Side-chain replacements in a minibinder against a DUF4259 domain-containing protein

A surface built largely from loops and rich in acidic residues poses a difficult chemical problem: a binder must make up for the water it displaces from charged groups and exposed backbone while also covering scattered nonpolar side chains. The site examined here, on a DUF4259 domain-containing protein from Streptomycetaceae, was such a surface.

Target sequence: MANRTGGNGMGTWGFGVLESDSAQDFIDQVRALPIEGRLTTVTDLLREVAADASVINREFLPEEVIAAVAIVAAVATESRDYAWMDGENFLDAIRGIQPQGQLHDVALVALREVAEGDNSFLLAGWKNDSDRTAMARQVDEIKAVLASA

The starting design was a helical minibinder of 92 residues: SLKEEVKKEVEKMSLEEIEKKLKEIKEDLEEWKKELEKDDSPAASRDYAEAKQSLALIDKALELYEKGEYEKVRQGLVNIIVRYEQMLKRRQ

Every reported effect rested on how a structure prediction model scored the interface, so structures and outcomes alike were computed rather than measured. Each candidate was made from, and compared with, the best design up to that point, called the parent. All replacements were in the binder.

The first candidate carried Asn79Gln in helix 4, where asparagine hydrogen-bonded to the backbone of target Arg58 and lay against target Leu61. It scored far above the starting design and became the parent. Glutamine kept the hydrogen bond and rested against target Asn57 and Arg58, while binder Leu57 gained contact with target Phe121. The extra methylene probably let the amide fit this loop more closely.

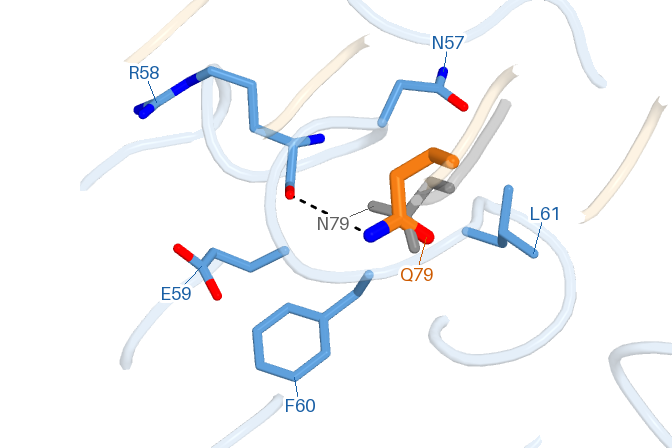
Asn79Gln, with the old side chain in gray, the new one in orange and target residues Asn57 to Leu61 in blue. Here and below, any dashes link polar atoms that lie close in one sampled model; the discussion ignores those that don't recur across predictions.

Tyr48Ile exchanged a helix 3 aromatic residue that leaned on target Lys127 for a branched aliphatic one. The replacement was predicted to impair binding severely and was dropped. Isoleucine made no consistent contact, and the binder adopted a different pose, suggesting that the ring had helped to position it against the lysine.

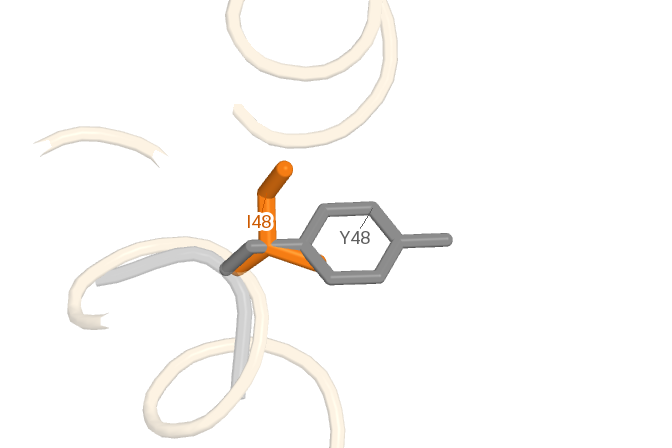
Tyr48Ile, with the old binder overlaid on the new pose and no target residue near enough to draw.

Tyr48Gln put a flexible polar side chain in place of the same ring beside target Lys127. This candidate scored far below the parent. Again the contact disappeared and the pose changed. Since neither a nonpolar nor a polar substitute served, the reach and flat face of tyrosine were the likely requirements, and it was retained.

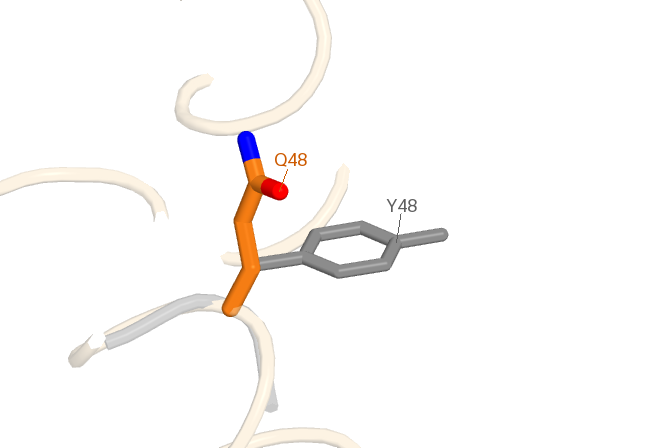
Tyr48Gln, with the old binder overlaid on the new pose and no target residue within drawing range.

In helix 2, Glu37Leu replaced a residue that hydrogen-bonded through its backbone to target Lys127. Predicted binding was essentially unchanged, and the parent stood. Leucine only grazed the lysine, so neither the acidic side chain nor that particular bond appeared indispensable.

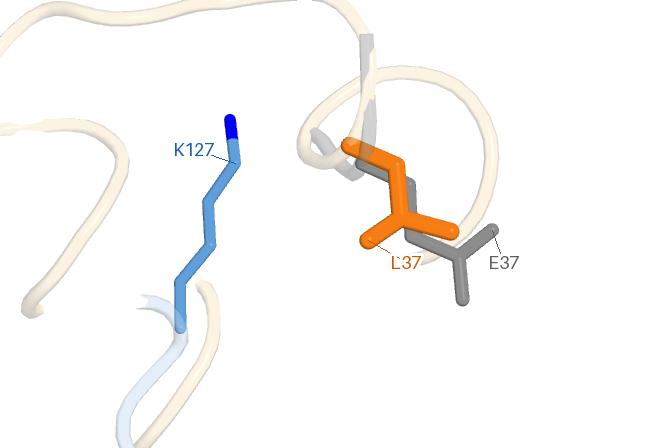
Glu37Leu near target Lys127, with the old binder overlaid on the new pose.

Gln86Met altered a helix 4 residue that touched target Asp21 and hydrogen-bonded to target Ser22. The candidate scored about level with the parent and was not kept. Methionine lay against both residues without the hydrogen bond, and its packing may have offset that loss.

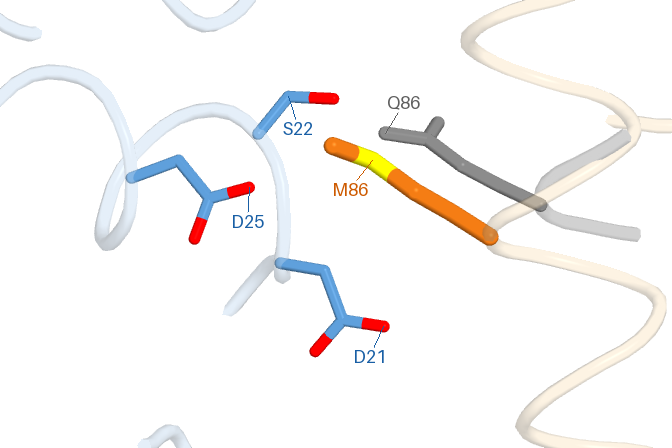
Gln86Met beside target Asp21, Ser22 and Asp25.

Val82Leu lengthened a helix 4 side chain that only brushed target Leu61. The predicted effect was negative, so valine stayed. Despite its size, leucine found no lasting contact. Elsewhere, binder Gln53 gained a hydrogen bond to the backbone of target Leu122, and binder Pro42 lost contact with target Phe15. These shifts did not clearly explain the result.

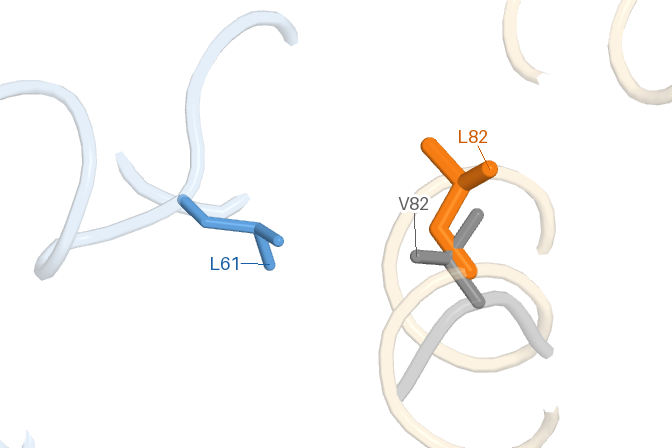
Val82Leu shown with target Leu61.

Gly76Tyr introduced a large ring into helix 4, where glycine had made only marginal contact with target Asn57 and Arg58. It was predicted to improve binding and was carried forward. Tyrosine settled against both residues, and binder Gln79 gained contact with target Leu61. The ring probably filled unused space beside the loop. Binder Pro42 again lost target Phe15, making that loss alone an unlikely explanation for the Val82Leu result.

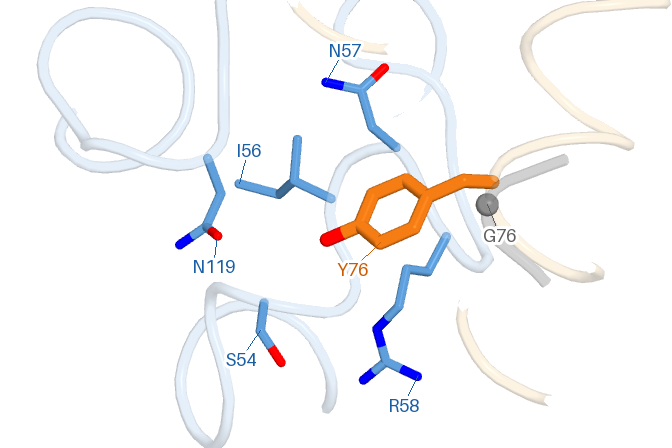
Gly76Tyr among target Ser54, Ile56, Asn57, Arg58 and Asn119.

Gln53Asn shortened a helix 3 side chain that touched target Phe121 and hydrogen-bonded to the backbones of target Phe121 and Ala124. The predicted effect was neutral, leaving the parent in place. Asparagine preserved both interactions with Phe121 but lost the bond to Ala124, which suggested that this bond contributed little.

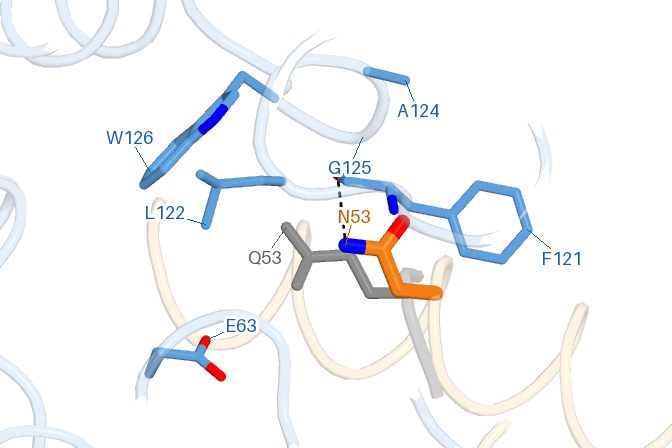
Gln53Asn with target residues including Phe121, Leu122 and Ala124.

Lys3Ile changed a helix 1 residue that formed a salt bridge with target Glu64 and a hydrogen bond to the backbone of target Glu59. The replacement was predicted to diminish binding sharply and was discarded. Isoleucine had no stable partner on the target, and a salt bridge between binder Asp40 and target Lys127 also vanished. This acidic patch seemed to need the reach and positive charge of lysine.

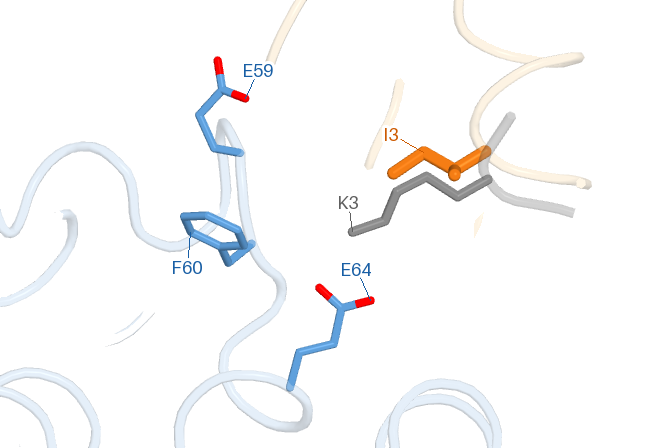
Lys3Ile opposite target Glu59, Phe60 and Glu64.

Gln86Tyr returned to the glutamine that touched target Asp21 and, in this parent, hydrogen-bonded to target Ser22 and Asp25. The candidate scored about the same as the parent and was set aside. Tyrosine lay across these residues and kept a bond to Asp25. Together with the methionine result, this implied that the position tolerated quite different side chains.

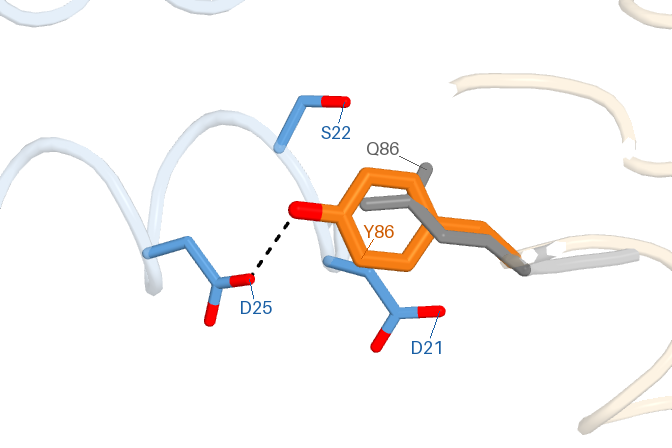
Gln86Tyr beside target Asp21, Ser22 and Asp25.

Near the end of helix 4, Arg90Thr replaced the salt-bridge partner of target Asp21. This candidate scored below the parent, and arginine remained. Threonine made no persistent contact. Binder Asp40 also lost its bridge to target Lys127, and binder Arg46 its bond to the backbone of target Gly16. The simplest reading was that a short, neutral side chain could not stand in for the charge pair.

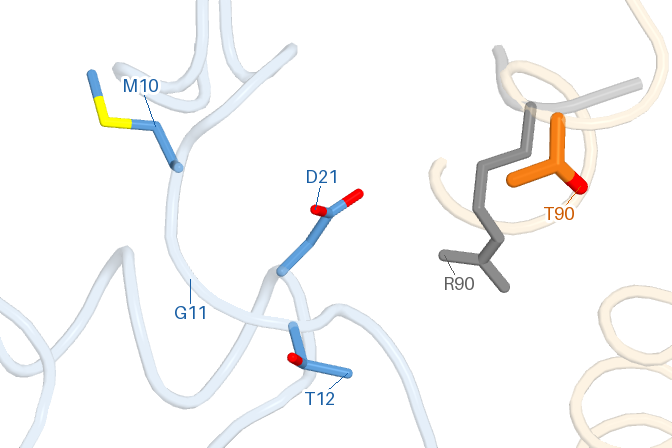
Arg90Thr with target Met10, Gly11, Thr12 and Asp21.

Gln75Lys placed a positive charge in helix 4, where glutamine rested on target Arg58 and hydrogen-bonded to both it and target Glu59. No appreciable change in binding was predicted, and glutamine was kept. Lysine touched both residues and formed a salt bridge with Glu59, whose backbone gained a bond from binder Gln79. The new polar interactions apparently matched the old. The bridge from binder Asp40 to target Lys127 disappeared here too, so its loss was probably not the main cause of the earlier declines.

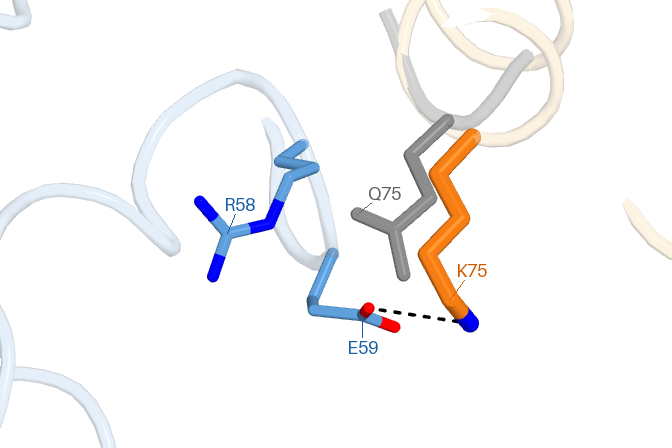
Gln75Lys beside target Arg58 and Glu59.

Gln79Asn restored the starting residue where glutamine contacted target Asn57, Arg58 and Leu61 and bonded to the Arg58 backbone. The reversion was predicted to impair binding and was not adopted. Asparagine bonded to the backbones of both Asn57 and Arg58 but packed only against Leu61. As in the first candidate, a close fit along the loop appeared decisive, here outweighing an added hydrogen bond.

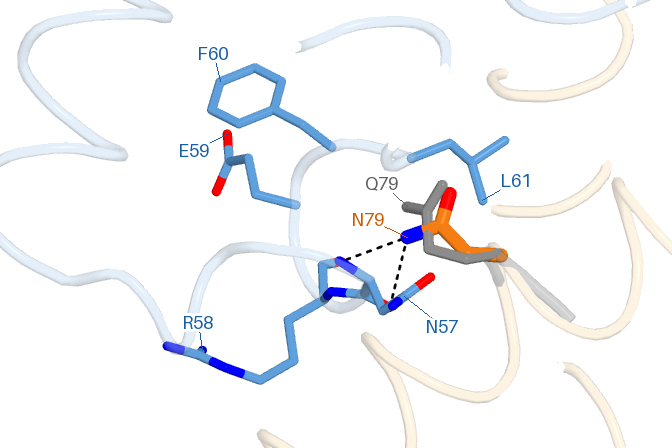
Gln79Asn alongside target residues Asn57 to Leu61.

Lys52Asn put a short amide into helix 3, where lysine lay against target Gly125. The candidate scored above the parent and succeeded it. Asparagine kept that contact and added a hydrogen bond to the Gly125 backbone. Binder Pro42 regained target Phe15, and binder Gln53 now touched target Leu122. Glycine leaves its backbone accessible, which plausibly suited a compact hydrogen-bonding partner.

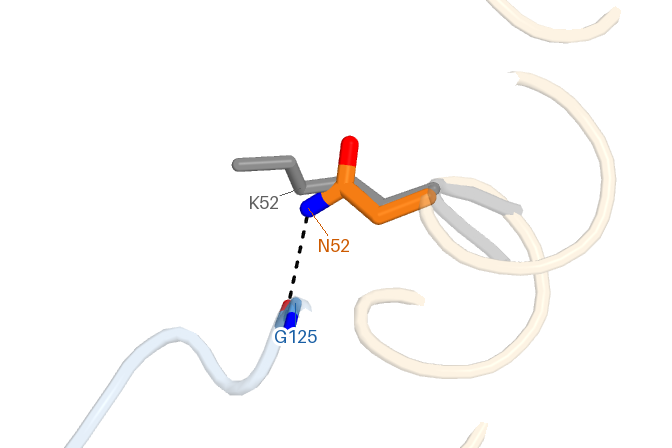
Lys52Asn next to target Gly125.

The next candidate combined Gln53Phe in helix 3 with Gln75Asp in helix 4. Binder Gln53 had bonded to the backbones of target Phe121, Leu122 and Ala124 while resting against Phe121 and Leu122, and binder Gln75 had touched and hydrogen-bonded to target Arg58. The predicted effect was negative, and neither replacement was kept. Phenylalanine contacted target Asn57, Pro62, Asn119, Ser120 and Phe121 without hydrogen bonding, while aspartate formed a salt bridge with Arg58. Packing shifted elsewhere along helix 3, and the bonds from binder Lys60 to target Asn119 and from binder Gln86 to target Asp25 were lost. Forfeited hydrogen bonds may have outweighed the wider contact, but neither replacement was tested alone.

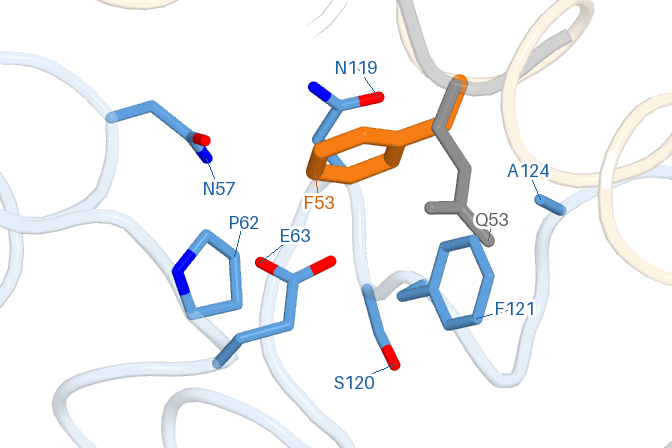
Gln53Phe with target residues including Asn57, Pro62, Asn119, Ser120 and Phe121.

Another candidate paired Leu36Tyr in helix 2 with Leu57Val in helix 3. Binder Leu36 had hydrogen-bonded through its backbone to target Lys127, and binder Leu57 had rested against target Asn57. Together the replacements were predicted to boost binding, and both were kept. Tyrosine only skimmed Lys127, whereas valine contacted target Phe121 as well as Asn57, and binder Tyr48 gained contact with target Trp126. Closer seating against these aromatic residues was a possible reason, although the gain could not be assigned to either replacement.

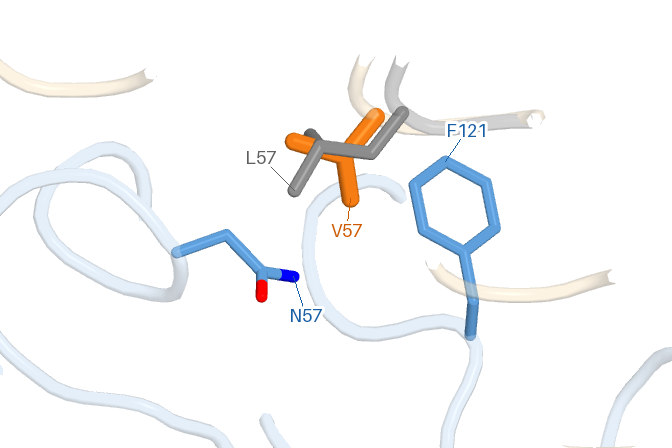
Leu57Val with target Asn57 and Phe121.

This candidate was the best overall. It carried Leu36Tyr, Lys52Asn, Leu57Val, Gly76Tyr and Asn79Gln, scored far above the starting design and had a confidently predicted interface.

Final sequence: SLKEEVKKEVEKMSLEEIEKKLKEIKEDLEEWKKEYEKDDSPAASRDYAEANQSLAVIDKALELYEKGEYEKVRQYLVQIIVRYEQMLKRRQ

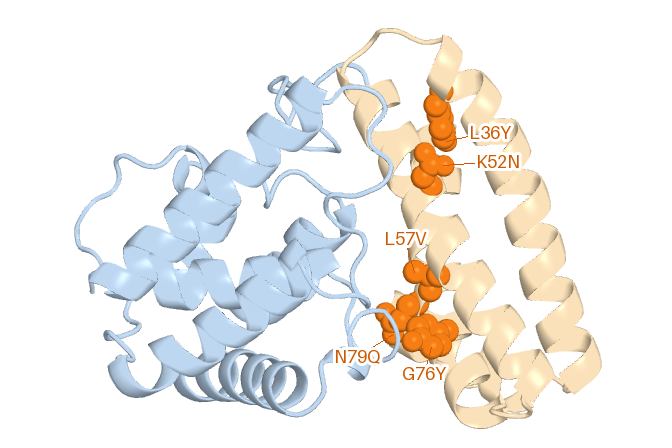
The whole final complex, with the target in pale blue, the binder in pale orange and side chains that differ from the start as orange spheres.

Overall, the predictions favored a binder that fitted helices 3 and 4 closely against the target's loops. Along target Phe121 to Lys127, they favored tyrosine at binder position 48 and amides able to bond to backbone at 52 and 53. Along target Asn57 to Leu61, they preferred tyrosine to glycine at binder position 76 and glutamine to asparagine at 79. Long, positively charged side chains were favored at binder positions 3 and 90, opposite target Glu64 and Asp21. Binder Tyr36 and Val57 were supported only as a pair, while positions 37, 75 and 86 tolerated the single replacements tried without benefit.

The predictions argued against removing the ring at binder position 48, trading either of those charges for a short neutral residue, placing leucine at 82, or combining phenylalanine at 53 with aspartate at 75. Extra contacts alone did not assure better predicted binding. What the predictions favored was an amide of suitable length beside exposed backbone, a ring where it could lie against a loop, and positive charge at the acidic flanks.